Student: The target is a Swi5-domain-containing protein from Penicillium.

Target sequence: MDSSEEPKSYKDQQRIAALRASIASLEAKHVQVEKDLASMNAKLIGNPDDTCKRYTQLLHEYNDIKDVGQGLMGLLAEARGVRQVEVEKEFGVSEED

Starting binder: SDDDDDEEKKIIKLEKITIIVLIALLERLIEMIGIEVRNLKILSKIFKGDPEMKKVYKDMEKNLEKQLKKLKRKKKKLEKAEEEVEEKEQ

The predicted pose of the binder on its target:
């Protein structure tokens, strides 16, 4: 049992001071971490809990936009009397490119 | 002949409208994907201490960046096609 009845040694006083400094350092780090998280969360657009849902919705939206674009190019191809793939090649929107 | 010229002008206008609409659609998609790529980069930093979640967000980011490159390339080719149809109209 490391108990001096009284008074406390210089080494015990130094250990207490070091622990207080460590606590203050950790508290400062905690405040800084809270600030950093708040800053990063403020930069997010939309609810982060829905990220996987939005990712899936983006893939669906991509396909919907592709279908609209193919429809428009189909109309143009009909007006020109050519196949749709020729319009797609001309515009550079084929799958290869 | 005047009738053939009118038909050609209509086809050129249809081409121009088609290109403009395609560019607008690509711009919306590029913007939407760009927002999610930015968010995924931030989420990867937030989950730095969770390797499994960090990997999930990085894989999603990688896929979206690949699609983003493709869309930007397609938009650039459409912008060139727009310049060419504008010259035909002039």
């Amino acid at each position: 049992m490391d108990s001096s009845e009284e008074p406390k040694s210089y080494k015990d006083q130094q250990r207490i001071a070091a622990l207080r400094a460590s606590i203050a350092s950790l508290e400062a780090k905690h405040v800084q971490v809270e600030k950093d998280l708040a800053s990063m969360n403020a930069k997010l657009i939309g609810n982060p809990d829905d990220t996987c849902k939005r990712y899936t919705q983006l893939l669906h939206e991509y396909n919907d936009i592709k279908d609209v674009g193919q429809g428009l190019m189909g109309l143009l191809a009909e007006a020109r009397g050519v196949r749709q793939v020729e319009v797609e090649k001309e515009f550079g929107v084929s799958e290869e490119d | 002949s005047d009738d053939d010229d009118d038909e050609e002008k209509k086809i050129i206008k249809l081409e121009k409208i088609t290109i403009i609409v395609l560019i607008a659609l690509l711009e919306r998609l590029i913007e939407m994907i760009g927002i999610e790529v930015r968010n995924l980069k931030i989420l990867s930093k937030i989950f730095k201490g969770d390797p499994e979640m960090k990997k999930v967000y990085k894989d999603m980011e990688k896929n979206l960046e690949k699609q983003l490159k493709k869309l930007k390339r397609k938009k650039k080719k459409l912008e060139k096609a727009e310049e060419e149809v504008e010259e035909k109209e002039q």

All structures and binding effects here are computed, not measured. What do the binder substitutions L14F, L25I and Q67M do in the first trial?

Tutor: They are predicted to be tolerated, with no clear gain. The binder shifts: position 14 leaves target L76 for I16, L19 and I23, while position 25 keeps target I65 but trades V68 for L26, K29 and H30. Binder M67 reaches target L59 and Y62. The start remains the best design so far.

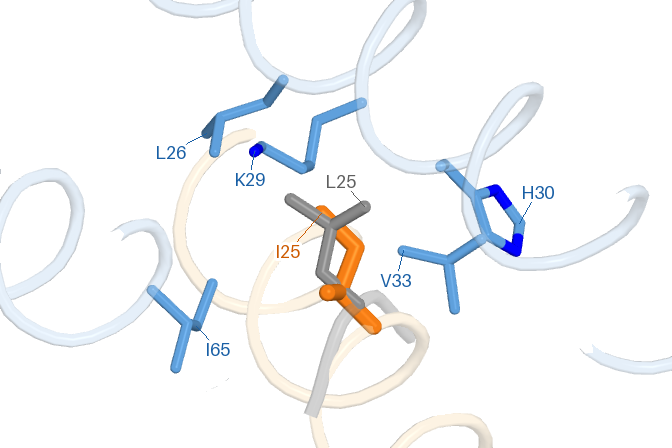
L25I, with the old side chain overlaid in gray, the new in orange, and target L26, K29, H30, V33 and I65 in blue. Each close-up shows one of several predicted models, with close polar atoms joined by dashes; a bond that most other predictions lack is treated as absent in the text.

Student: What about E15I, L22N and L29D?

Tutor: This set is predicted to be severely damaging. It removes a salt bridge to target R80 and two leucines that covered target G69, M73, F91, Y62 and I65. Polar replacements probably suit that greasy surface poorly, but the variant cannot be placed reliably.

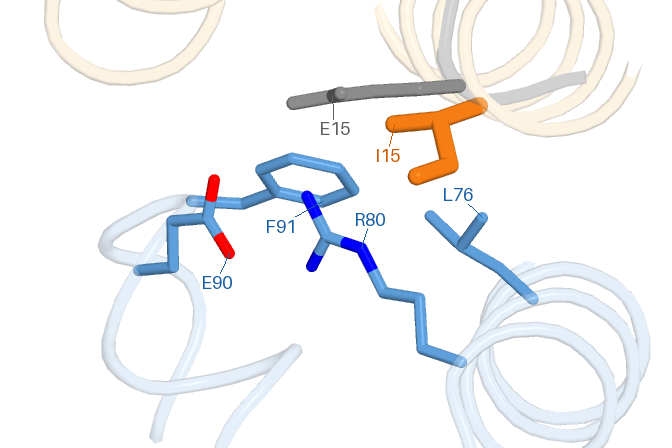
E15I overlaid on the earlier pose, with target L76, R80, E90 and F91.

Student: And T18V, L29V and L64F?

Tutor: These too are predicted to be severely damaging. The original residues met target L72 and L76, Y62 and I65, and Y55, respectively. The new binding geometry is uncertain, and no single substitution can be blamed.

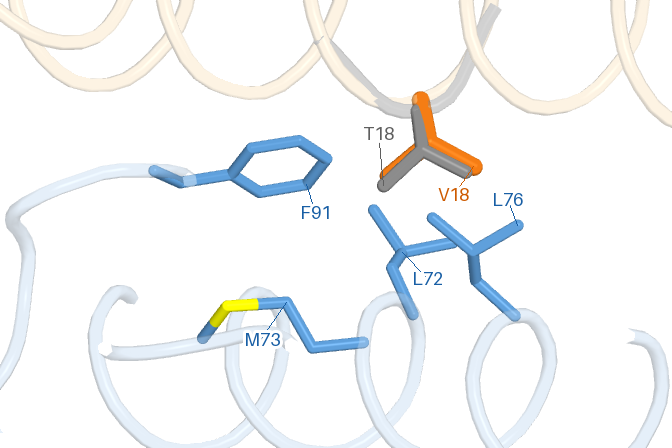
T18V overlaid on the earlier pose, with target L72, M73, L76 and F91.

Student: How do E15D, M60P and L78I fare?

Tutor: The prediction is that they are highly damaging, and the new contacts cannot be trusted. Proline may disrupt the binder's second helix where methionine met target C52 and Y55, and the shorter aspartate may miss target R80.

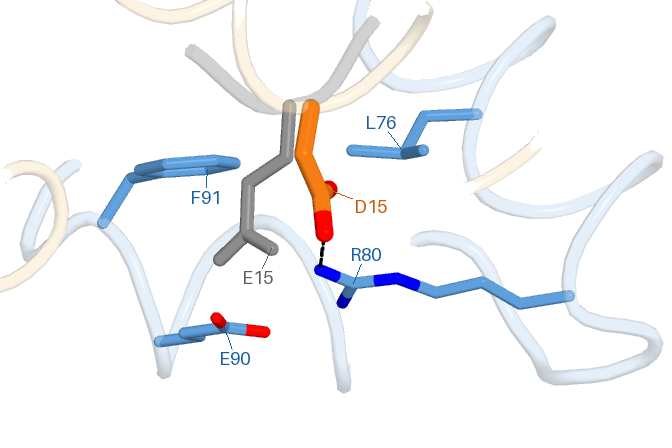
E15D with target L76, R80, E90 and F91.

Student: What happens with V21L, I33V and K74F?

Tutor: They are predicted to be tolerated, but are not kept. In a shifted pose, position 74 adds target M73 and F91, position 21 moves from target L72 to E27, and position 33 loses target L58. Gains and losses may cancel.

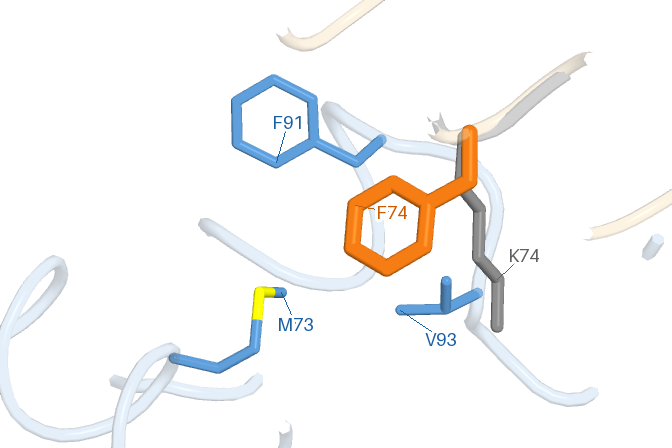
K74F with target M73, F91 and V93, the old binder overlaid.

Student: What does A81M do?

Tutor: It is predicted to be advantageous. Alanine on the second helix only grazed target F91, whereas methionine lies against E90 and F91, so its longer, flexible chain probably fills a gap. Binder T18 and K77 also gain contact with target F91. This becomes the best design so far.

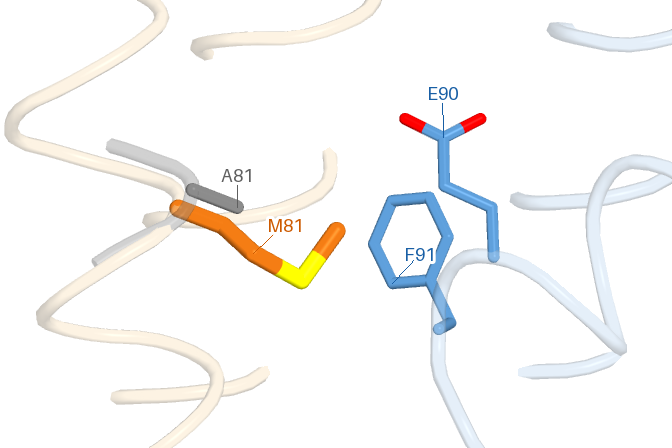
A81M with target E90 and F91.

Student: And R28P on that design?

Tutor: That is predicted to be damaging. Arginine had no stable contact and proline touches target V33, but the binder loses contacts with target K43, L44 and I45. Proline lacks the backbone hydrogen a helix needs, so it may distort the first helix.

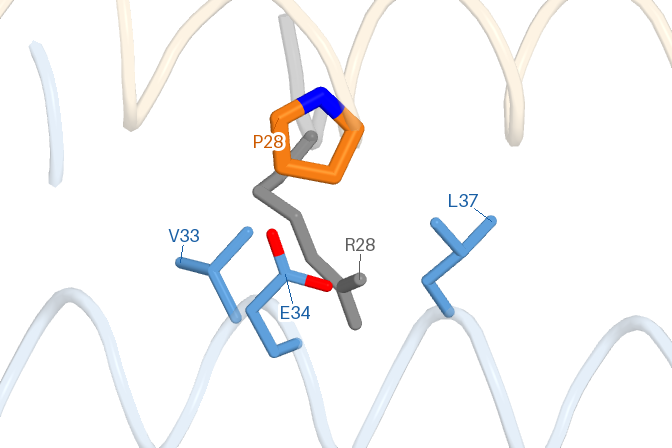
R28P with target V33, E34 and L37, the old binder overlaid.

Student: What about I33P?

Tutor: It is also predicted to be damaging. Isoleucine rested against target L58, while proline only skims L58 and Y62. Lost packing and helix strain probably outweigh new contacts with target T51.

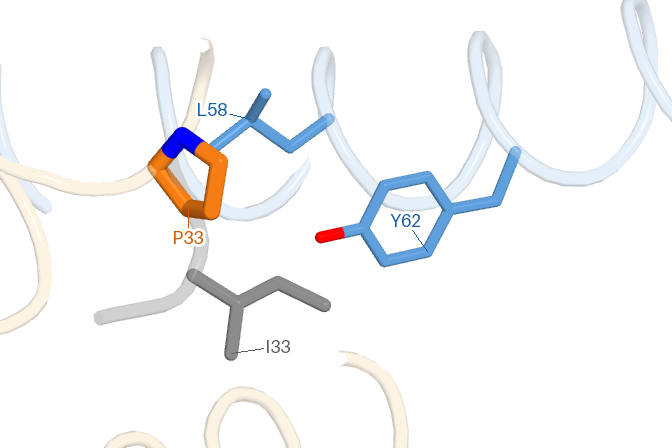
I33P with target L58 and Y62.

Student: And I17L?

Tutor: This swap is predicted to be tolerated, though it is not kept. Neither side chain holds a lasting contact with the target, which fits the lack of change.

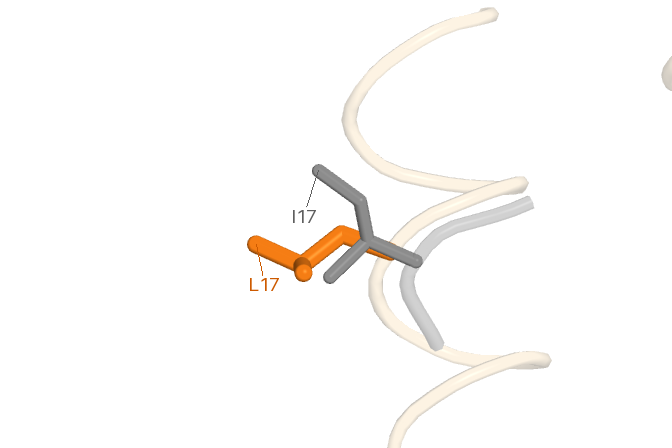
I17L, with no target residue near enough to draw.

Student: What comes of A24L, L26K and I42L?

Tutor: Together they are predicted to be advantageous, and all are carried forward. As the binder shifts, two unengaged positions join in: L24 meets target I65, and K26 forms a salt bridge with target D97. Position 42 loosens its hold on target M40, K43 and L44. The added hydrophobic contact and charge pair may outweigh that, but this trial isolates neither.

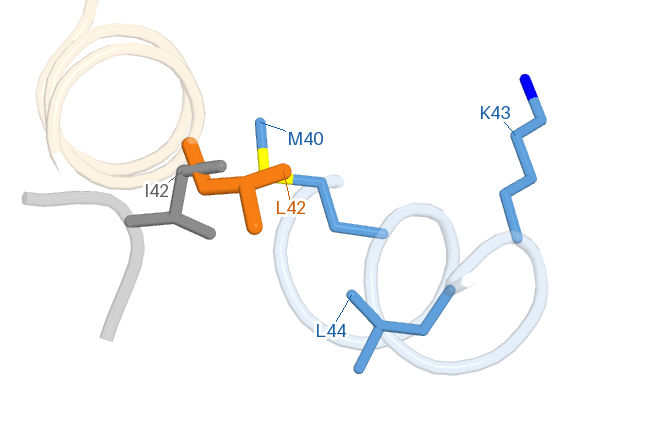
I42L with target M40, K43 and L44.

Student: How about L14F, I19V and L24V?

Tutor: The combination is predicted to be damaging. Binder F14 adds target A79 and V19 retains target F91, but the shorter V24 loses target I65. The binder also moves, giving up contacts from positions 17 and 22 to target L72 and M73. These losses may explain the decline.

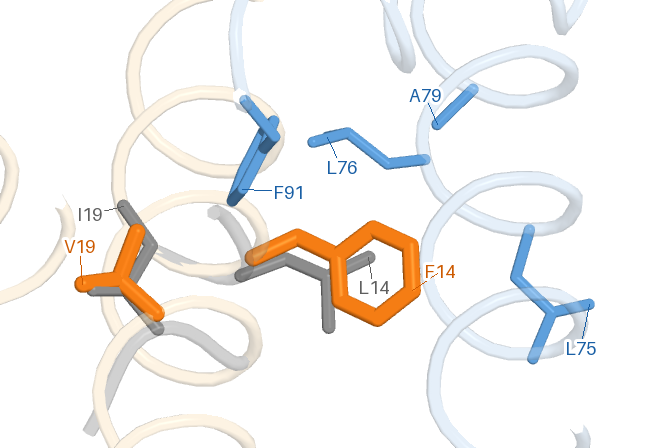
L14F and I19V with target L75, L76, A79 and F91, the old binder overlaid.

Student: What does G49Q do?

Tutor: It is predicted to be severely damaging. Neither residue engages the target steadily, so contacts do not explain this. The binder's loop may need a backbone shape that glycine adopts most easily.

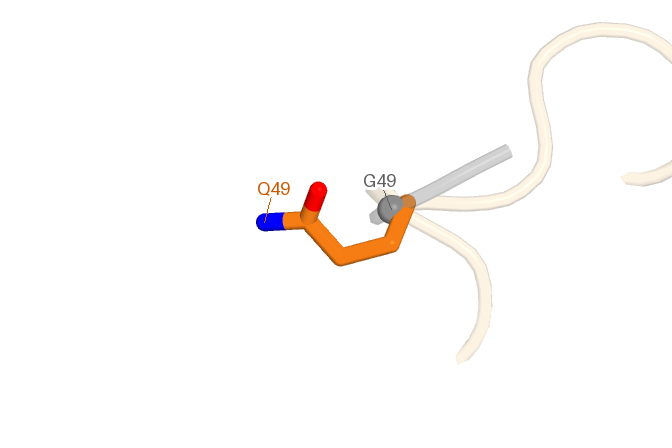
G49Q with the old binder overlaid and no target residue near enough to draw.

Student: And E31D, E36Y and K45M?

Tutor: A highly damaging effect is predicted. Binder E31 had a salt bridge with target R54, which the shorter aspartate hardly reaches. Position 36 loses its hydrogen bond to target Y55, and position 45 loses target M40. Any of these could contribute.

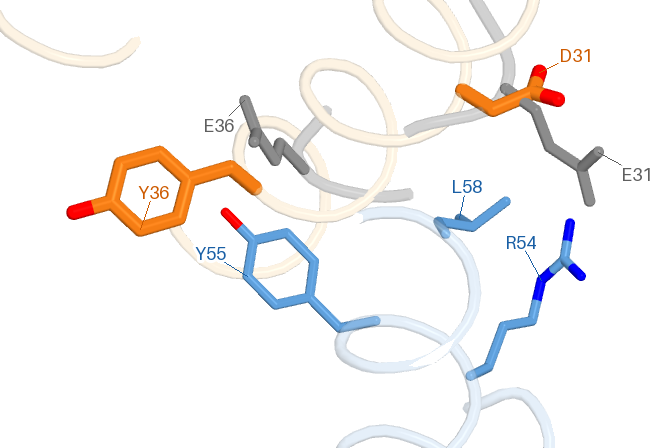
E31D and E36Y with target R54, Y55 and L58.

Student: What about E7K, I17L and T18V?

Tutor: These are predicted to be advantageous, giving a new best design so far. The contacts say little about why. Binder K7 just brushes target A79, L17 still meets target L72, and V18 still meets target L72, M73 and F91. Replacing threonine's hydroxyl with a methyl may suit that nonpolar patch, but the credit belongs to the set.

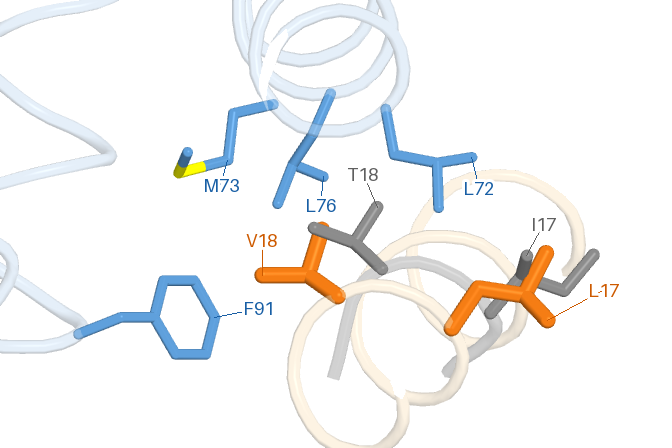
T18V and I17L with target L72, M73, L76 and F91.

Student: How does I19A fare?

Tutor: It is predicted to be tolerated, and is not adopted. Alanine keeps little of isoleucine's contact with target F91, but the binder shifts and gains contacts with target R80, L72 and E90, perhaps compensating.

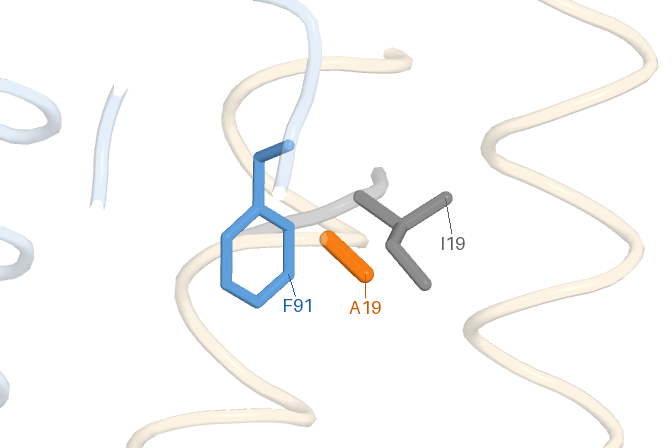
I19A with target F91.

Student: And L25G, P51K and E87K?

Tutor: They are predicted to be tolerated, leaving the best design so far unchanged. Leucine lay against target Y62, I65 and K66, while glycine scarcely reaches the first two. Binder positions 51 and 87 stay unengaged. The contacts leave unclear why losing the leucine costs so little.

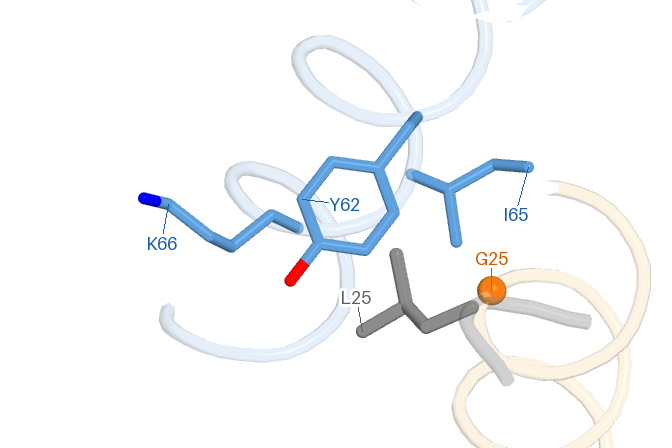
L25G with target Y62, I65 and K66.

Student: Which design is best overall?

Tutor: The one carrying E7K, I17L, T18V, A24L, L26K, I42L and A81M. It is predicted to be far better than the start, with a confidently modelled interface.

Final sequence: SDDDDDKEKKIIKLEKLVIIVLILLKERLIEMIGIEVRNLKLLSKIFKGDPEMKKVYKDMEKNLEKQLKKLKRKKKKLEKMEEEVEEKEQ

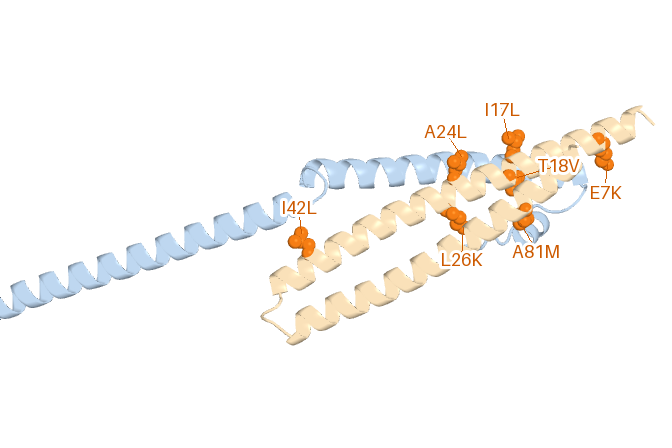
The final complex, with the target pale blue, the binder pale orange and side chains that differ from the start as orange spheres.

Student: What does this target want from a binder?

Tutor: The predictions favor a nonpolar face on the first helix, with binder L14, L17, V18 and L22 covering target L72, M73, L75, L76 and F91. They favor side chains long enough to reach target I65 from position 24 and target F91 from position 81. Binder M32 covers target Y55, L58 and L59, while positions 19 and 25 can tolerate less bulk.

Around that face, the favored design pairs binder E15, R28, E31 and K74 with the opposite charges of target R80, E61, R54 and D97, and binder E36 hydrogen bonds to target Y55.

The predictions disfavor helical prolines and glutamine in place of the loop's G49. From combined substitutions only, they also argue against polar residues at binder positions 22 and 29, and against shortening or replacing the glutamates at 15, 31 and 36.